# Side-chain substitutions in a minibinder against a Bacillota restriction endonuclease

Target, a restriction endonuclease from Bacillota: MGELSQRIGKKLEHYGNSIFEHLEWKILAQDVQIDCIRAAHKNAKSSDKKTHGVDILAGYYNPFTKRQEAFIIECKHREWSNFIPSNLSLWVEELCNTIECASTSPALTTYLEEYTLIGGILLYNSSDNIYEMERALKSISQIKVPRRRHPLMIYLADNSRLEKWYSFNAEIAKIKQNSIENSFGIIYPSIGGSTWDRSPVVTPTYLFSDYILASYIKSATNQGVTTKVDIKALFCFEHVTDDSLKYLQDMINELQLESRSDRYQEVHFYFLKNHLIDFQLSL

Starting minibinder, 93 residues: GGMDFDEVAKEILDAIENRASPKERAKLQEKLTKQFKKAFRERRKADGDEDEELIEYWTLNFAEFALHALFSEPPEEILIQGLKNFKSALAPF

In silico complex, binder last:
């Protein structure tokens, strides 16, 4: 446990801090040991487990739910051969056990008075840099975890998702350098078609989506005249077809996103495989 | 009482494939969220642990998930995998 946990913590600290920096999350705690207070928390390696390790406790304000929320993030740095359903199931079970003890742990009380602990994120990065999408999807679909009286929200991100998040954070950094009026924000739709909320926070739900909708303002100068251009930005984590692009544009138009009629409007698509493709669409 | 998550996935995918308007998708999201809240409350009552804060917590999580699913149009496998968390929350204990 100790040597491998230290390796994962060191690697994730370098890599993970990079992907968290532009999400507007706070890293509340790192590398914290908490007491195991549940007798049922045995694992395959030890029936005498007395503590759980918390790699990262992260918090953010969720613009959709209007709550301060927190996740425990656990990092697995293992050879690709170990990315199999039985290991994934064990790792998810261990994360769930950690969350259950964390919710009442004196070591985390200060943070959990302010932030609601809603679940966990399992981050996997292969130690040999091998990754095969078809096997990953199949293995994830076969995860089995014992049921619990209080259900937990668990997300899993692998090599492919982490690479896309890194690219996404790099694009946000570029946009913030080029936007004006501190205007960059992620768009949070409301139920029933009322006003849309805008926030620089990126929630876990958005990080595990295929698309993220955002907006910002940039300046454009043509023949010495400077104007403001409202940009609707669509970040795409997955491949899109021509039909999907048309629908996404229609969705932006029909959701009645706030825009000023006295400004030029553009829709930009950001494909997060190190390619940027800009479209100019009529709104 | 329960919720048929195979039907939930089908309703979401059908709305996407039939090019339902954003307003129609918002109505579907509200319908599914009400169904989930009712099913989750019934599950908690049956388990003898009707915790209103837990019910609101999971209902908001489902509402956010359903809205993003209808808004972002995920591949079917990703939609089904995301729904598994909510399906397990409704399973008998």
């Amino acid at each position: 446990m100790g040597e491998l946990s230290q390796r994962i913590g060191k690697k994730l600290e370098h890599y993970g801090n990079s992907i968290f920096e532009h999400l507007e999350w706070k890293i509340l705690a790192q590398d914290v040991q908490i007491d195991c207070i549940r007798a049922a928390h045995k694992n395959a390696k030890s029936s005498d487990k007395k503590t759980h390790g918390v790699d990262i406790l992260a918090g953010y304000y969720n613009p959709f739910t209007k709550r301060q929320e927190a996740f425990i993030i656990e990092c697995k740095h293992r050879e690709w051969s170990n990315f199999i359903p039985s290991n994934l199931s064990l790792w998810v079970e261990e994360l769930c056990n950690t969350i259950e003890c964390a919710s009442t742990s004196p070591a985390l009380t200060t943070y959990l008075e302010e932030y609601t602990l809603i679940g966990g994120i399992l981050l996997y990065n292969s130690s040999d840099n091998i990754y095969e999408m078809e096997r990953a999807l199949k293995s994830i679909s076969q995860i089995k975890v014992p049921r619990r009286r209080h259900p937990l929200m668990i997300y899993l991100a692998d090599n492919s998702r982490l690479e896309k998040w890194y690219s996404f954070n790099a694009e946000i950094a570029k946009i913030k350098q080029n936007s004006i009026e501190n205007s960059f924000g992620i768009i949070y739709p409301s139920i029933g078609g009322s006003t849309w909320d805008r926030s620089p926070v990126v929630t876990p739900t958005y990080l595990f989506s295929d698309y993220i909708l955002a907006s910002y303002i940039k300046s454009a100068t043509n023949q010495g005249v400077t104007t403001k251009v409202d940009i609707k930005a669509l970040f795409c984590f997955e491949h899109v077809t021509d039909d999907s692009l048309k629908y996404l544009q229609d969705m932006i138009n029909e959701l009645q996103l706030e825009s000023r009629s006295d400004r030029y409007q553009e829709v930009h698509f950001y494909f997060l495989k190190n390619h940027l493709i800009d479209f100019q669409l009529s709104l | 009482g329960g919720m048929d998550f195979d039907e939930v996935a089908k309703e979401i995918l059908d709305a996407i494939e039939n090019r339902a308007s954003p307003k129609e998708r918002a109505k579907l999201q509200e319908k599914l969220t009400k169904q989930f809240k009712k099913a989750f409350r019934e599950r908690r009552k049956a388990d003898g642990d009707e915790d209103e804060e837990l019910i609101e917590y999971w209902t908001l999580n489902f509402a956010e998930f359903a809205l993003h699913a209808l808004f972002s149009e995920p591949p079917e496998e990703i939609l089904i995998q995301g729904l598994k968390n909510f399906k397990s929350a409704l399973a008998p204990f």

The site is broad. The binder's third helix lies across target Phe64, Met153, Thr205 and Tyr206, with its second and fourth helices contributing alongside. Binder loops reach a basic stretch of the target, Arg147 to Arg149, and a patch around target Asp210 and Tyr211.

All structures and outcomes here are computed predictions about the interface, not measurements. Each variant is built on and compared with the best design so far, called the current lead.

## R44D

Binder Arg44, in helix 2, hydrogen-bonds to the backbone of target Arg149, despite their like charges. Against the starting design, R44D loses on predicted affinity.

The variant has no reliable pose. An acid beside an arginine looks attractive, but aspartate is short and cannot donate that hydrogen bond, which may matter more than charge.

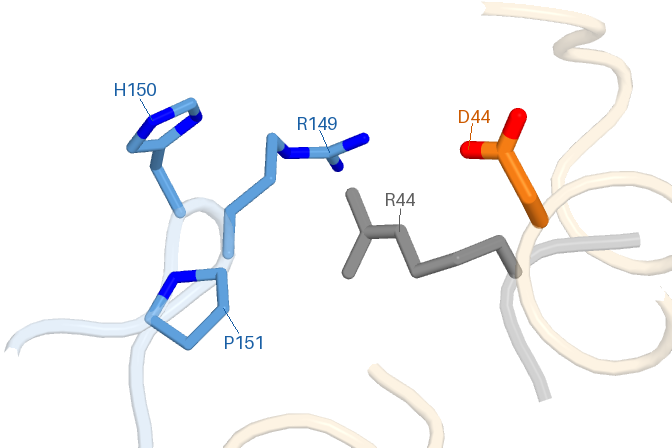
R44D near target Arg149, His150 and Pro151, with the old side chain gray, the new one orange and target residues blue. Throughout, dashed lines are the polar contacts of just the one model drawn; only those that persist from model to model count as bonds in the text.

## E64K + F93G

Binder Glu64, in helix 3, hydrogen-bonds to target Asn62 and Thr203, while the binder's terminal Phe93 rests against target Arg147 to Arg149. The variant is predicted to be a worse binder than the current lead.

Its placement is uncertain. Lysine cannot accept hydrogen bonds as glutamate does, and glycine has no side chain to pack, so either could be responsible.

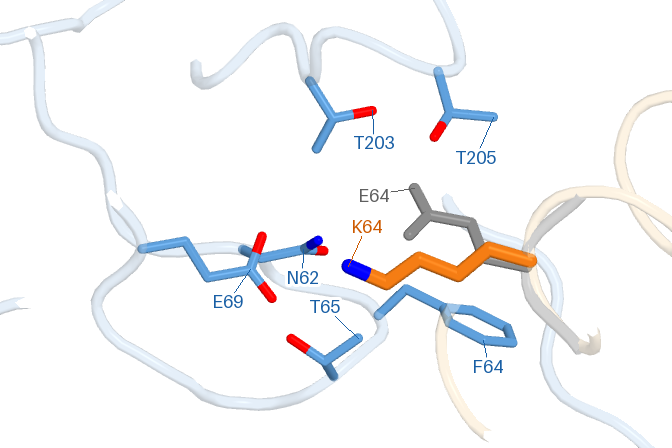
E64K laid onto the earlier pose, near target Asn62, Phe64 and Thr203.

## H68I

Binder His68, in helix 3, sits against target Thr205 and Tyr206. As I read the prediction, H68I is a large gain for binding, and it becomes the current lead.

Isoleucine keeps the same partners, so the likely benefit is a better fit of a branched, nonpolar side chain against the threonine and the aromatic ring. Elsewhere, binder Tyr57 gains contact with target Thr65.

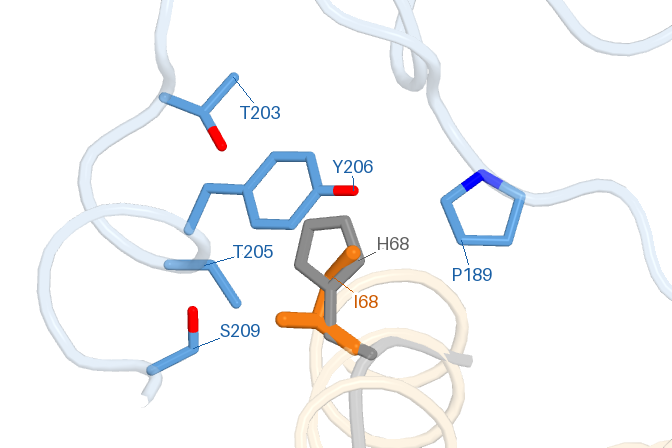
H68I beside target Pro189, Thr205 and Tyr206.

## Y57D + F65T

In helix 3, binder Tyr57 spans target Thr65, Arg67, Thr116 and Ile118 and hydrogen-bonds to target Glu69. Binder Phe65 only grazes target Thr205. Against the current lead, this variant loses heavily on computed affinity.

Binder Asp57 forms a salt bridge with target Arg67, and binder Thr65 stays marginal. The ion pair probably cannot replace the ring's broad packing, although F65T may also disturb the binder's fold.

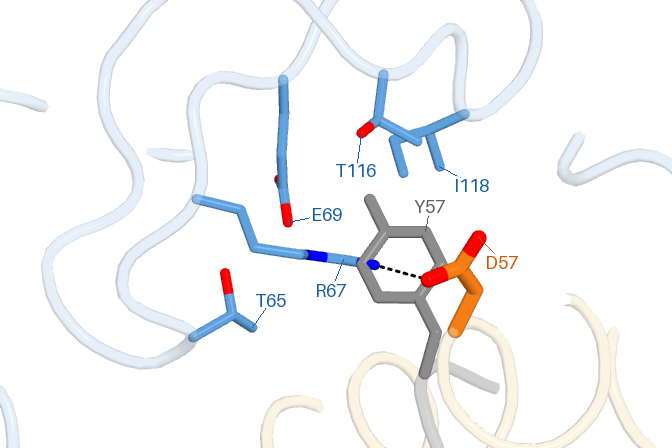
Y57D among target Thr65, Arg67, Glu69 and Ile118.

## R25F + R43D + I78Y + Q81N

In helix 2, binder Arg25 touches target Tyr247, and binder Arg43 lies near target Arg147. In helix 4, binder Ile78 skims target Leu137 and Phe208, while binder Gln81 contacts target Ile140 and hydrogen-bonds to the backbone of target Ile154. The variant is modelled as a far worse binder than the current lead.

No dependable pose emerges. Asparagine may be too short for glutamine's hydrogen bond, but the four effects cannot be separated.

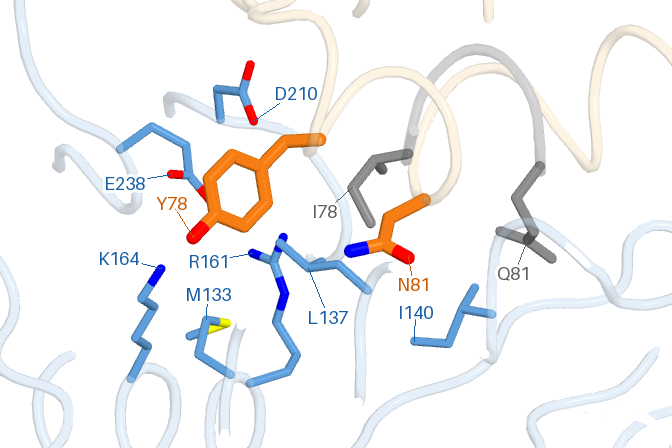
I78Y and Q81N near target Leu137, Ile140 and Arg161.

## E73S + S88Q

Binder Glu73, in a loop, touches target Tyr211 and hydrogen-bonds to target Ser244. Binder Ser88, in helix 4, meets target Val145. I read this pair as a large loss for predicted binding.

The binder cannot be placed with confidence. Serine may lack the reach needed at position 73, or glutamine may crowd position 88.

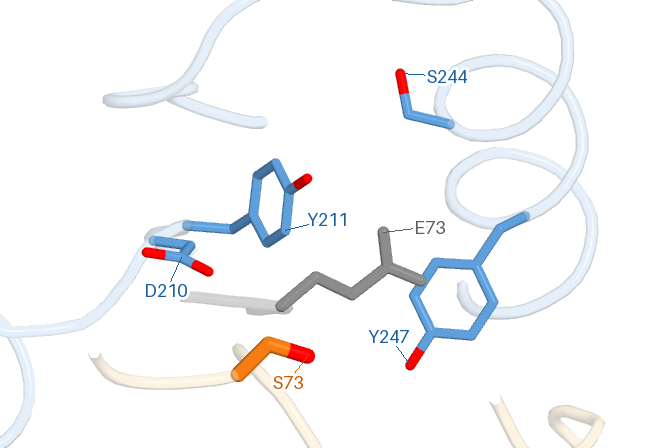
E73S near target Tyr211, Ser244 and Tyr247.

## L67I + I68F

In helix 3, binder Leu67 contacts target Phe64, Pro189 and Ile191, and binder Ile68 contacts target Thr205 and Tyr206. Against the current lead, the variant falls far behind on predicted affinity.

Binder Ile67 no longer reaches target Ile191, while binder Phe68 adds target Tyr188 and Pro189. Touching more residues need not mean fitting better. Taken with histidine, this suggests that rings suit position 68 poorly, though L67I may share the blame.

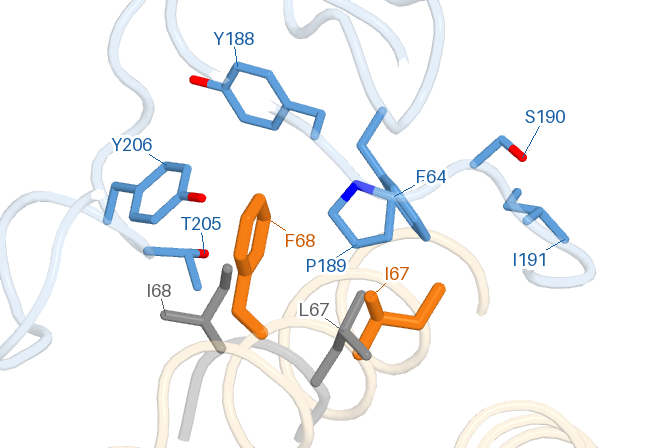
L67I and I68F among target Phe64, Pro189, Ile191 and Tyr206.

## S72L + P75S + A89F + A91E

Binder loop residues Ser72, Pro75 and Ala91 touch target Tyr211, Asp210 and Arg147, respectively. Binder Ala89, in helix 4, lies against target Pro151. This variant is expected to bind far worse than the current lead.

The binder adopts a different pose, in which positions 72, 75 and 89 have no stable contact and its Glu91 just brushes target His239. Bulky replacements for the small serine and alanine may prevent the original fit.

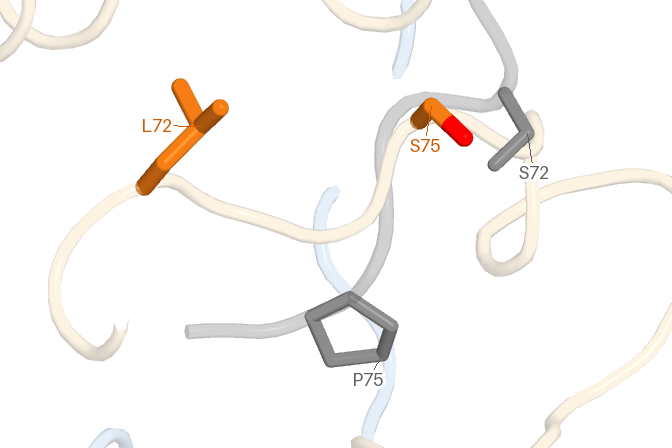
S72L and P75S, with the old binder laid onto the new pose and no target residue close enough to draw.

## D49N + E53R

Binder Asp49, in a loop, and Glu53, in helix 3, form salt bridges with target Arg149 and Arg67, respectively. I take this pair as a loss for modelled binding.

Both bridges disappear: binder Asn49 hardly reaches its partner, and binder Arg53 finds no lasting one. Acids appear to suit these positions facing target arginines.

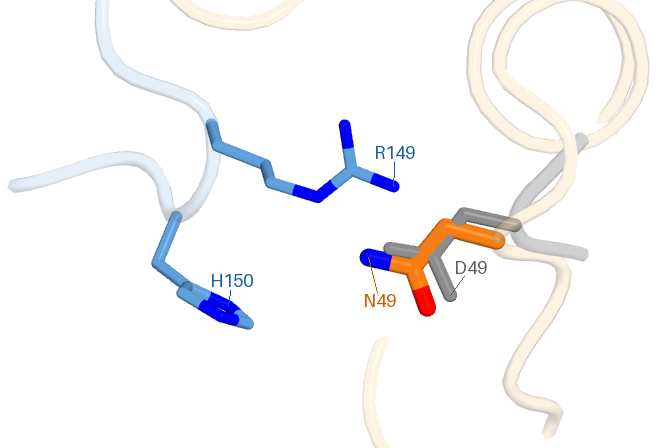
D49N beside target Arg149 and His150.

## N61I + A63L

In helix 3, binder Asn61 makes only glancing contact with target Thr65 and Glu69, and binder Ala63 touches target Phe64. Against the current lead, the variant wins on predicted affinity, and both substitutions carry forward.

Binder Ile61 settles against target Met153, and binder Leu63 spans target Phe64 and Ile191. The added hydrophobic packing plausibly outweighs the loss of binder Asp49's salt bridge.

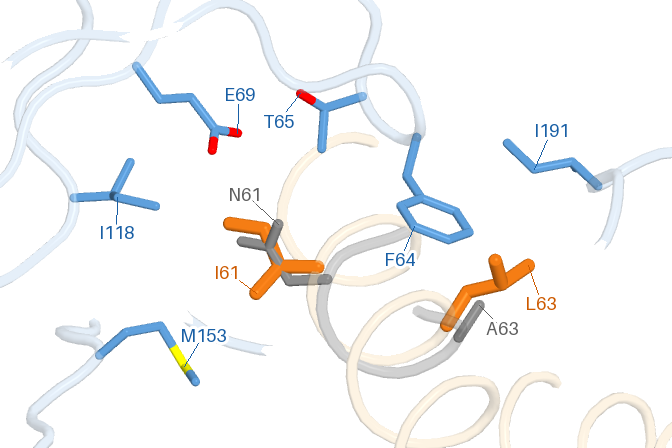
N61I and A63L beside target Phe64, Met153 and Ile191.

## S72E + K84L

Binder Ser72 now hydrogen-bonds to the backbone of target Asp210 and Tyr211. Binder Lys84, in helix 4, does likewise at target Ser141 and Ile143. The variant is predicted to be a much worse binder than the current lead.

The pose shifts and those bonds vanish. Binder Glu72 lies against target Tyr206 and Tyr211, while binder Leu84 has no consistent partner. Neither new side chain can donate a hydrogen bond, which may explain the loss.

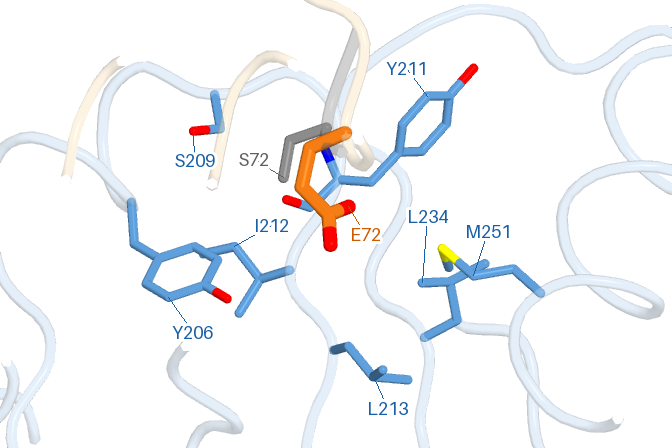
S72E near target Tyr206, Ser209 and Tyr211.

## L60A + P74K + A91E + F93L

Binder Leu60, in helix 3, touches target Thr65, and binder loop residue Pro74 grazes target Phe208 and Asp210. The binder's tail residues Ala91 and Phe93 meet the target's basic stretch. I read this set as a gain for predicted binding, and all four join the current lead.

Binder Lys74 contacts target Glu238 and hydrogen-bonds to the backbone of target His239, while its own backbone bonds to target Asp210. The other three mostly retain existing partners. Lysine at this acidic patch is a plausible cause, but no variant isolates it. A91E also appeared in a losing variant, a reminder that a group's outcome does not describe each member.

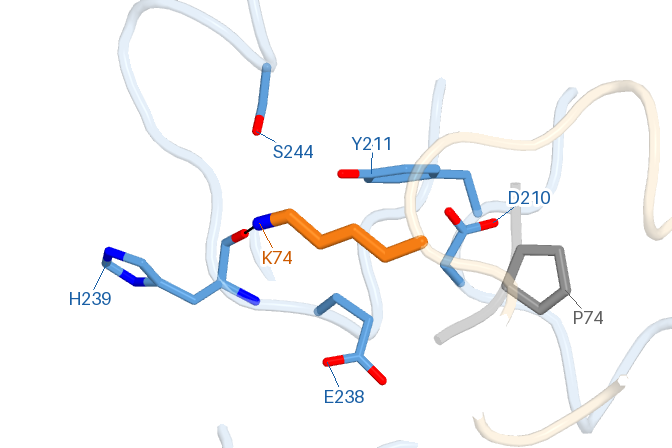
P74K near target Asp210, Glu238 and His239, with the old binder laid onto the new pose.

## E77Q

Binder Glu77, in helix 4, forms a salt bridge with target Arg161 but also lies near target Glu238. Against the current lead, E77Q roughly ties on predicted affinity and is not kept.

Glutamine touches both only lightly. Removing the charge probably gives up an attraction and a repulsion of similar size.

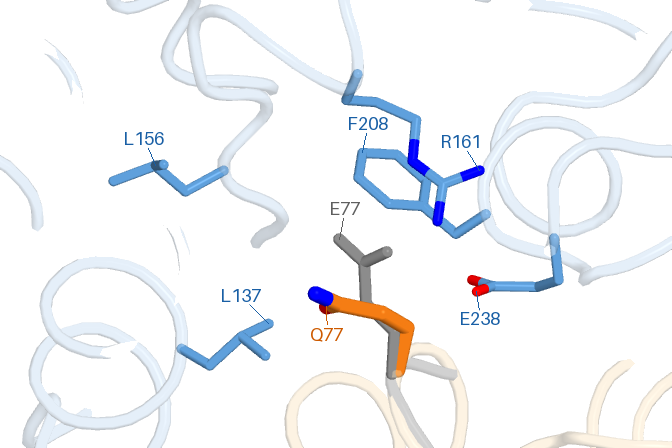
E77Q near target Arg161, Phe208 and Glu238.

## A26S + R43K

In helix 2, binder Ala26 rests on target Gly192, and binder Arg43 remains near target Arg147. The variant is predicted to bind about as well as the current lead, which stays in place.

Binder Ser26 adds a hydrogen bond to the backbone of target Gly192, perhaps merely replacing one to water. Binder Lys43 preserves the like-charge pairing.

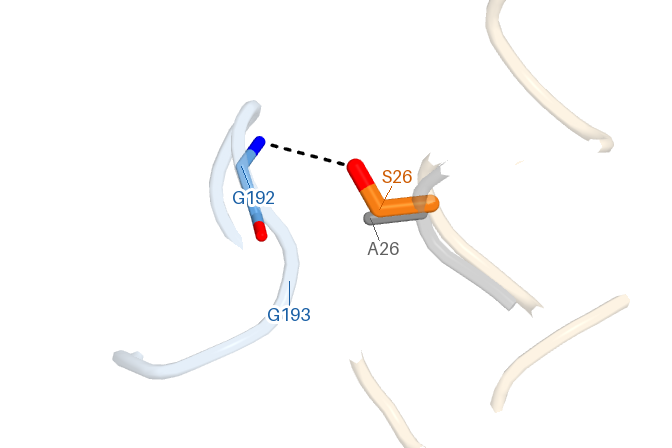
A26S beside target Gly192 and Gly193.

## The best design

The best design carries L60A + N61I + A63L + H68I + P74K + A91E + F93L. It is predicted to bind far better than the start, with a confidently modelled interface.

Final sequence: GGMDFDEVAKEILDAIENRASPKERAKLQEKLTKQFKKAFRERRKADGDEDEELIEYWTAIFLEFALIALFSEKPEEILIQGLKNFKSALEPL

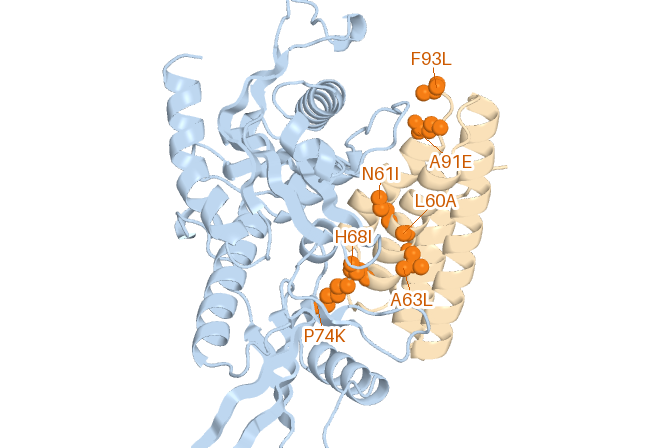
The final complex, with the target pale blue, the binder pale orange and side chains that differ from the start as orange spheres.

## What this target wants from a binder

The predictions favor aliphatic side chains along binder helix 3. Isoleucine at 68, against target Thr205 and Tyr206, has the clearest support. Binder Ile61 and Leu63 help as a pair, covering target Met153, Phe64 and Ile191, and the better designs retain binder Tyr57 and Leu67.

Around this packing, they favor hydrogen-bonding groups at binder Arg44, Glu64, Ser72, Glu73, Gln81 and Lys84, acids at 49 and 53, and lysine at 74. Apart from Arg44, these preferences are inferred from combined substitutions. Binder positions 26, 43 and 77 tolerate conservative changes, and 60 and 93 accept smaller nonpolar residues.

The predictions argue against rings at binder position 68, extra bulk at 72 or 89, and giving up a backbone hydrogen bond or broad aromatic contact simply to complement a nearby charge.